# An antibody against ZapA, change by change

The target is the cell division protein ZapA from a Deltaproteobacteria bacterium. Its site combines a helical face, the loop and helix that follow it, and a nearby turn between strands.

Target sequence: MATKKSVSVRILDQTFHMTTDASPERVDKIAEFLSKNLQQAIMKSKSGSPYQAAILAALNITEKYFDAIEKQGELKSRVTEKSKKILGLLESAGSPAKHP

Starting antibody Fv: VH: EVQLQQSGPELVKPGASVKVSCKASGYTFTSFPMYWVKQSHGKSLEWIGYIFPLDGETSYNQKFKGKATLTVDKSSSTAFMHLNSLTSEDSAVYYCARLNFKYGNAFAYWGQGTSVTVSS VL: DIVLTQSPASLAVSLGQRATISCKASQSVSSDGNNLLNWYQQKPGQPPKLLIYAGSKPSSAIPARFSGSGSGTDFTLNIHPVQEEDAATYYCQQRLSVPVTFGGGTKLEIK

Numbering runs sequentially along each chain and follows no antibody scheme. On the target, the helical face spans Ala31 to Met43, the loop Ser45 to Ser49, and the turn Leu12 and Asp13. Every structure and binding outcome here comes from computation rather than experiment. Each design is made from, and compared with, the best so far, called the parent.

## The heavy-chain loops

Are heavy-chain Glu57Lys and Gly104Pro together expected to enhance or reduce affinity? They are expected to reduce it greatly. Glu57 forms a salt bridge with target Lys36 and a hydrogen bond with target Gln40, while Gly104 grazes target Ile42 and Gly48. The new design cannot be placed reliably, so repulsion between lysines and a loop strained by proline are only possibilities.

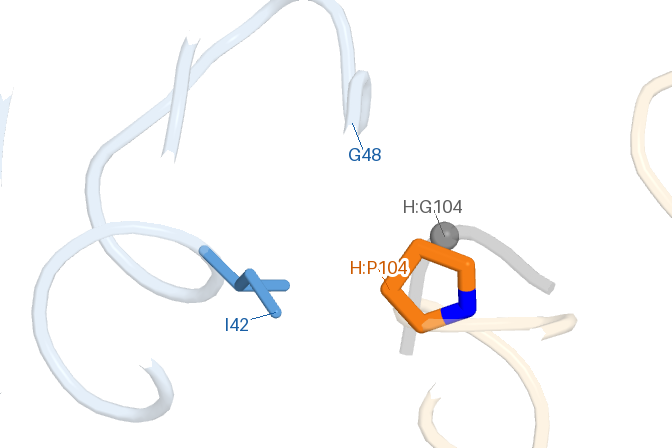
Heavy-chain Gly104Pro, old residue in gray and new in orange, beside target Ile42 and Gly48 in blue. Dashes in these pictures mark polar contacts in a single prediction; the discussion ignores those that don't recur across predictions.

Does the heavy-chain Phe52Gln design bind more tightly or more loosely than the parent? Far more loosely, by prediction. The parent's ring lies against target Lys36, Gln39, Gln40 and Met43. No dependable pose emerges for the new design, but a flexible, polar glutamine probably cannot replace that broad, flat surface.

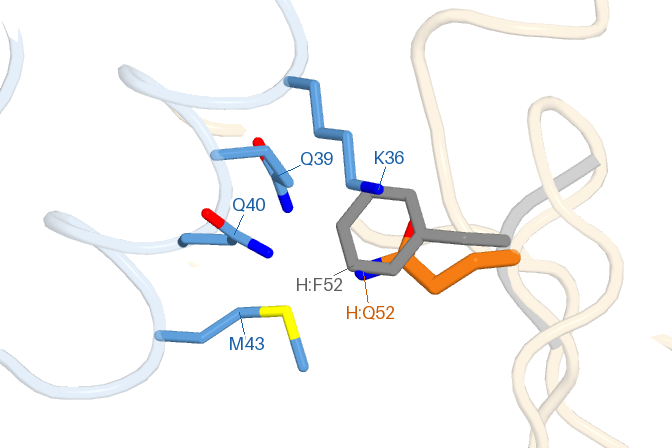
Heavy-chain Phe52Gln with target Lys36, Gln39, Gln40 and Met43.

Do heavy-chain Arg98Ala and Lys102Asn compromise binding? Yes, predicted binding falls sharply. Arg98's salt bridge to target Asp13 disappears, as does Lys102's faint contact with target Pro50. Heavy-chain Phe101 also leaves target Leu38 and Ala53. The lost charge pair is the likelier cause, though the changes are not separated.

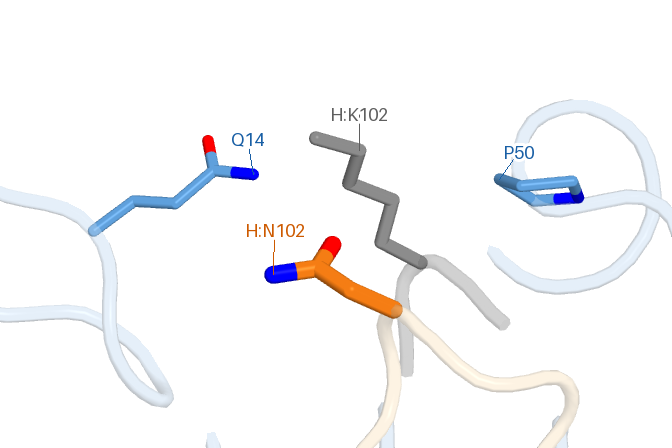
Heavy-chain Lys102Asn with target Gln14 and Pro50.

## The target's loop and strands

Is light-chain Leu96Tyr expected to enhance or reduce affinity? It is expected to do neither, so the parent stays. Both residues rest against target Lys46. Tyrosine adds a backbone hydrogen bond to it, apparently worth little here.

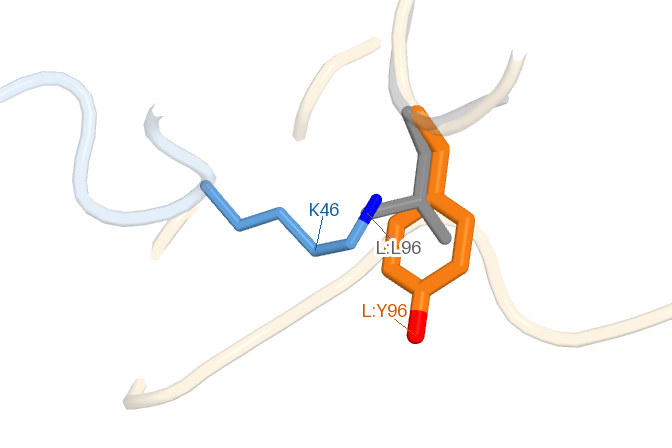
Light-chain Leu96Tyr beside target Lys46.

With heavy-chain Gly26Leu and light-chain Asn34Ala, is binding tighter or looser? It is predicted to be about the same, and neither change is kept. Leucine loses glycine's marginal contact with target Arg10, while alanine meets target Ser47 as asparagine does. Neither original residue seems essential.

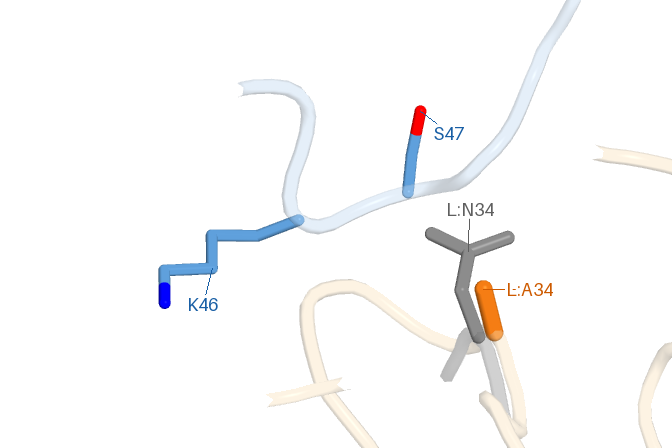
Light-chain Asn34Ala with target Lys46 and Ser47.

Does pairing heavy-chain Lys102Glu with light-chain Leu96Tyr compromise binding? No, it is a predicted improvement, and this design becomes the parent. Where lysine only skims target Pro50, glutamate hydrogen-bonds to target Gln14, whose amide suits a carboxylate partner. Tyr96 again makes its backbone hydrogen bond with target Lys46. Since the tyrosine alone is neutral, the gain probably comes from Glu102, by itself or in combination.

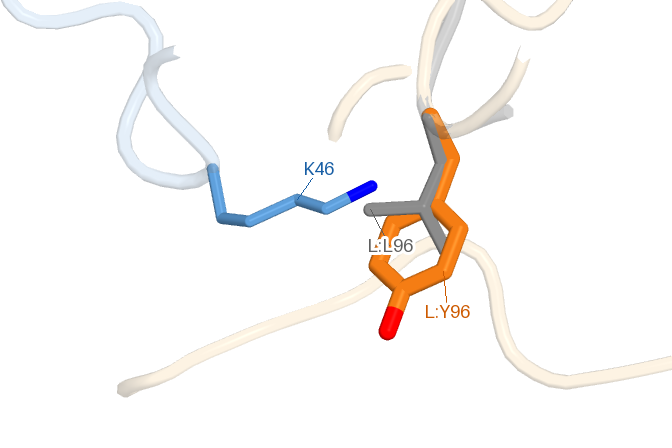
Light-chain Leu96Tyr next to target Lys46.

## The turn and the neighboring helix

Should heavy-chain Thr30Leu with Arg98Asn raise or lower affinity? The pair is expected to lower it greatly. Leucine lacks the hydroxyl of Thr30, and the hydrogen bond to target Glu32 goes. Neutral asparagine cannot keep the salt bridge to target Asp13. Heavy-chain Phe101 again loses target Leu38 and Ala53, suggesting that Arg98 helps position its loop, although it is never changed alone.

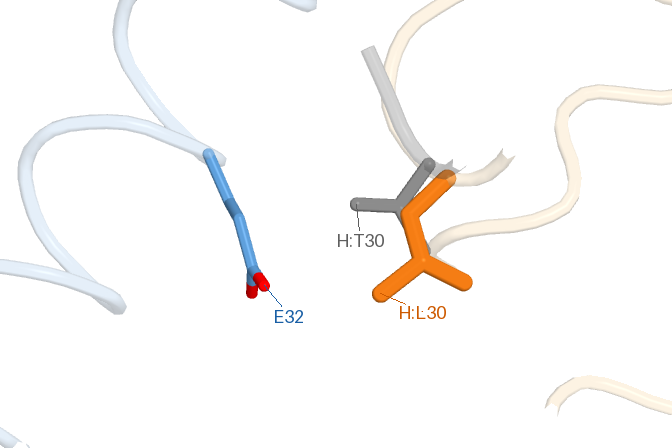
Heavy-chain Thr30Leu beside target Glu32.

Do heavy-chain Phe32Ile and Leu54Tyr tighten or loosen binding? They are predicted to loosen it. Phe32 covers target Leu12 and Asp13, which the smaller isoleucine hardly reaches. Tyr54 keeps leucine's contacts with target Glu32 and Lys36 and adds target Phe33. Other contacts appear too, but heavy-chain Phe101 loses target Leu38 and Ala53, and heavy-chain Asn105 loses target Ile42. The losses seem to outweigh the gains.

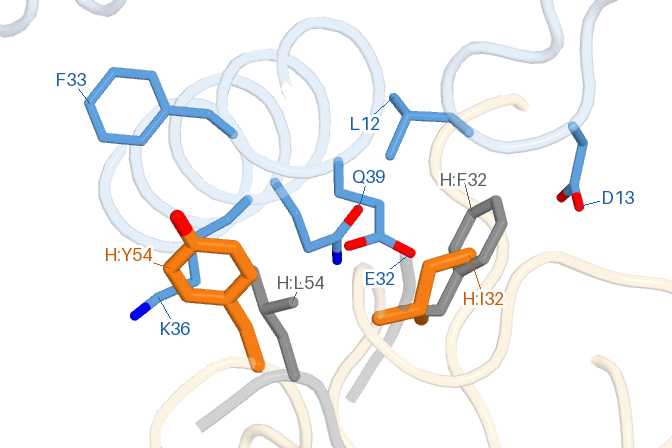
Heavy-chain Phe32Ile and Leu54Tyr with target Leu12, Asp13, Glu32, Phe33 and Lys36.

Does heavy-chain Asn100Ile compromise binding? No, it is predicted to match the parent, which stays. Asparagine only brushes target Asp13, and isoleucine makes no lasting contact, so there seems little to lose. Heavy-chain Glu102 now sits near the like-charged target Asp13, with no evident net cost.

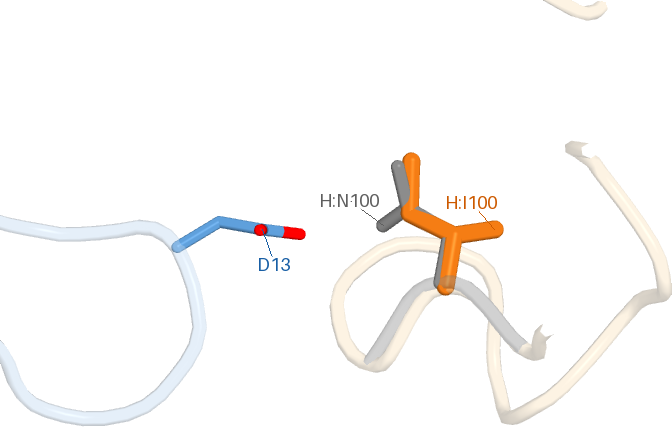
Heavy-chain Asn100Ile near target Asp13.

## The helical face and the loop beyond it

Is heavy-chain Gly104Tyr expected to enhance or reduce affinity? It is expected to enhance it, and the change is carried forward. Glycine scarcely reaches target Ile42 and Gly48, whereas tyrosine lies along target Gly48, Ser49 and Pro50. Light-chain Leu36 also gains target Ser47 and Gly48, though heavy-chain Phe52 loses target Gln40. The ring plausibly fills empty space beside the target's loop.

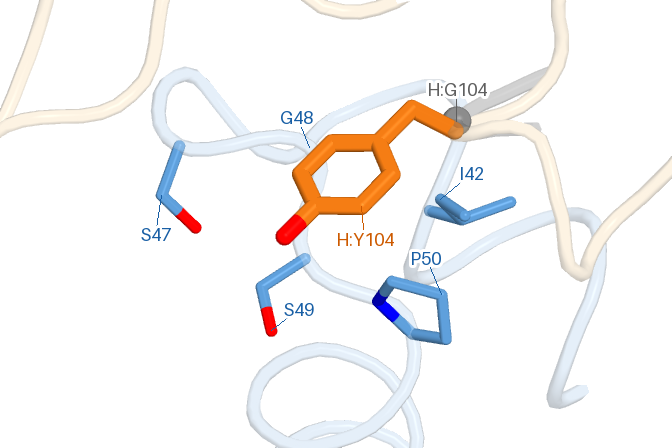
Heavy-chain Gly104Tyr with target Ile42, Ser47, Gly48, Ser49 and Pro50.

Does a design with heavy-chain Phe52Ala and light-chain Ser97Ala bind more tightly or more loosely? Much more loosely, the prediction says. Phe52's packing against target Lys36, Gln39 and Met43 shrinks to a slight touch on Gln39. Heavy-chain Thr30 and Leu54 lose their contacts with target Glu32, and heavy-chain Glu57 loses its salt bridge. Ser97 gives up only a glancing contact with target Lys46, so this result, like Phe52Gln, points to the missing ring.

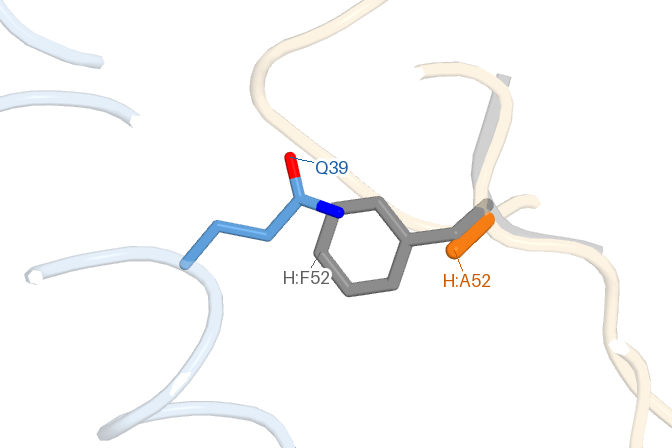
Heavy-chain Phe52Ala near target Gln39, with the parent laid onto the new pose.

Does heavy-chain Pro33Asn compromise binding? Yes, the predicted loss is large. Proline sits against target Gln39 and Met43, which asparagine merely grazes. Heavy-chain Thr30, Glu57 and Asn105 lose their polar links to target Glu32, Lys36 and Gln39, respectively. Proline's rigid ring may both supply packing and keep the surrounding interface aligned.

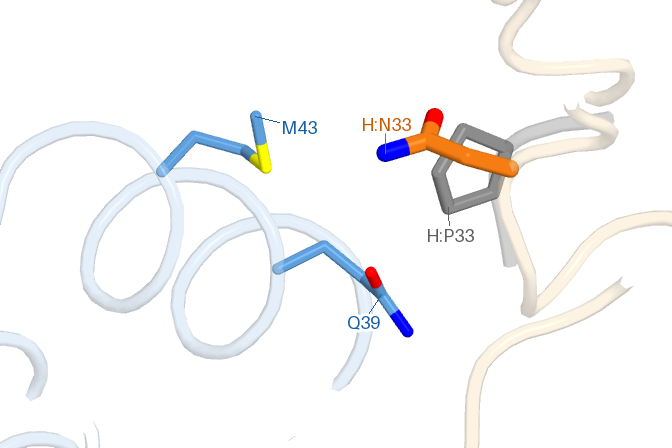
Heavy-chain Pro33Asn with target Gln39 and Met43.

Should light-chain Asn34Tyr raise or lower affinity? Neither effect is expected, and the parent stays. Tyrosine keeps the contact with target Ser47 and extends to target Ser49 and Gln52, while light-chain Leu36 loses target Gly48. These effects may cancel, or this edge may contribute little, as the design with alanine here also suggests.

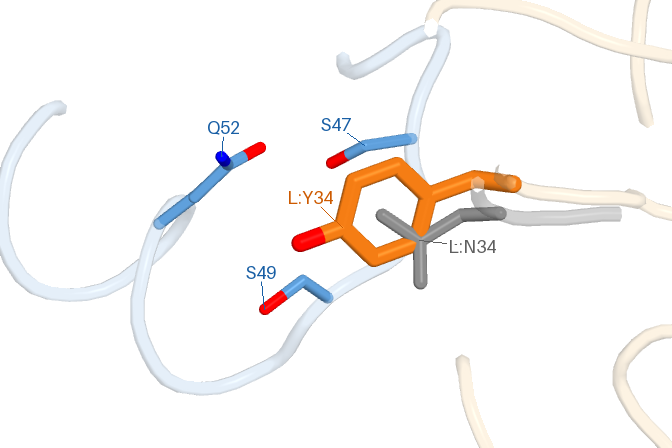
Light-chain Asn34Tyr with target Ser47, Ser49 and Gln52.

Is binding tighter or looser with heavy-chain Tyr50Glu and Asp55Asn? It is predicted to be far looser. Tyr50 leans on target Met43, a nonpolar partner that charged glutamate hardly meets. Asparagine resembles Asp55 in shape but cannot form its salt bridge with target Lys36. Light-chain Arg95 also loses hydrogen bonds to the backbone of target Ile42 and Ser45. Either change, or both, could be responsible.

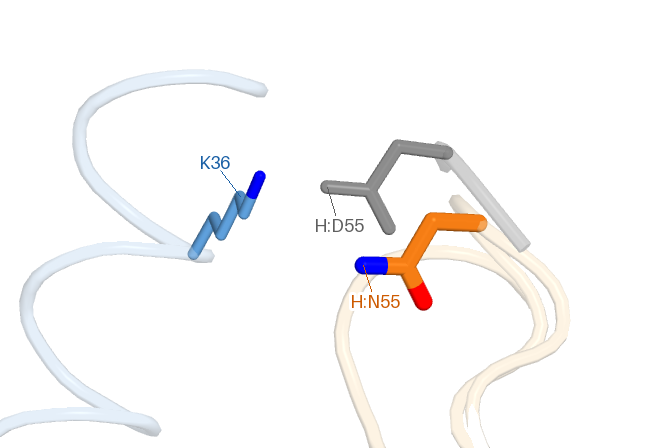
Heavy-chain Asp55Asn beside target Lys36.

Do heavy-chain Ser31His and Leu99Thr compromise binding? No, predicted binding improves, and both pass into the new parent. Serine only skims target Leu12, Ser35 and Gln39. Histidine nestles against target Leu12, Ala31, Glu32 and Ser35, hydrogen-bonding to Ser35 and the Leu12 backbone. Heavy-chain position 99 grazes target Gln39 before and after. The polar ring bridging turn and helix is thus the likelier contributor, though no design isolates it.

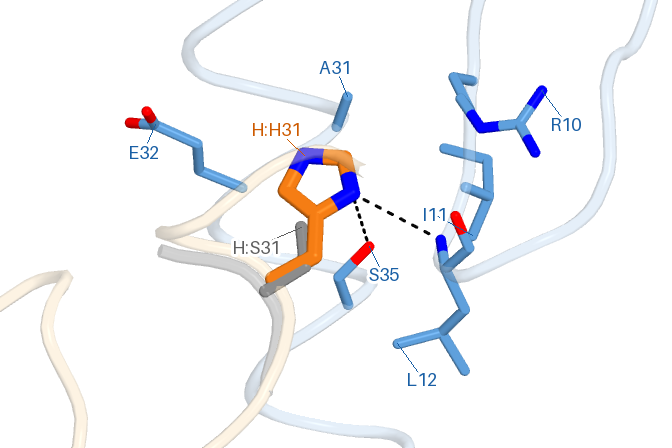
Heavy-chain Ser31His with target Leu12, Ala31, Glu32 and Ser35.

Is heavy-chain Tyr104Leu expected to enhance or reduce affinity? It is expected to do neither, so tyrosine stays. Leucine covers the same target Gly48, Ser49 and Pro50, while light-chain Asn34 gains contacts with the target's loop and light-chain Leu36 loses some. The position appears to need bulk, aromatic or otherwise.

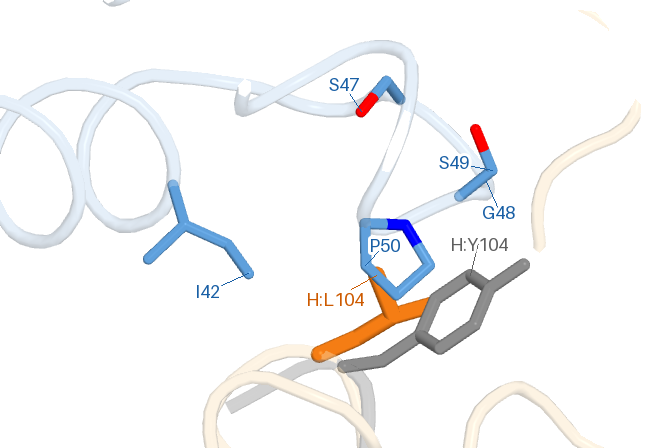
Heavy-chain Tyr104Leu with target Gly48, Ser49 and Pro50.

## The whole interface

The best design carries heavy-chain Ser31His, Leu99Thr, Lys102Glu and Gly104Tyr, with light-chain Leu96Tyr. It is predicted to bind far better than the starting antibody, and its interface is modelled with confidence.

Final sequence: VH: EVQLQQSGPELVKPGASVKVSCKASGYTFTHFPMYWVKQSHGKSLEWIGYIFPLDGETSYNQKFKGKATLTVDKSSSTAFMHLNSLTSEDSAVYYCARTNFEYYNAFAYWGQGTSVTVSS VL: DIVLTQSPASLAVSLGQRATISCKASQSVSSDGNNLLNWYQQKPGQPPKLLIYAGSKPSSAIPARFSGSGSGTDFTLNIHPVQEEDAATYYCQQRYSVPVTFGGGTKLEIK

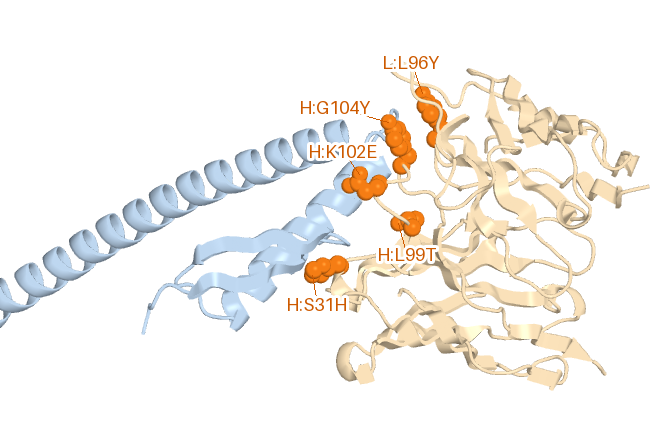
The final complex, with the target pale blue, the antibody pale orange and side chains that differ from the start as orange spheres.

On the target's helical face, the predictions favor an aromatic ring at heavy-chain 52 and proline at heavy-chain 33, both against target Gln39 and Met43. Single changes support these choices. Paired changes also argue for keeping heavy-chain Asp55 and Glu57 beside target Lys36, heavy-chain Tyr50 on target Met43, and heavy-chain Arg98 and Phe32 at the turn. Heavy-chain Phe101 is never changed, but designs that pull it from target Leu38 and Ala53 fare worse.

Around that core, the predictions favor a bulky tyrosine or leucine at heavy-chain 104 and, less certainly, a hydrogen-bonding histidine at heavy-chain 31 and glutamate at heavy-chain 102. Light-chain 34 and 96 tolerate the replacements tried. The predictions argue against shrinking the core rings, replacing them with polar side chains, or removing or reversing the charges that face target Lys36 and Asp13.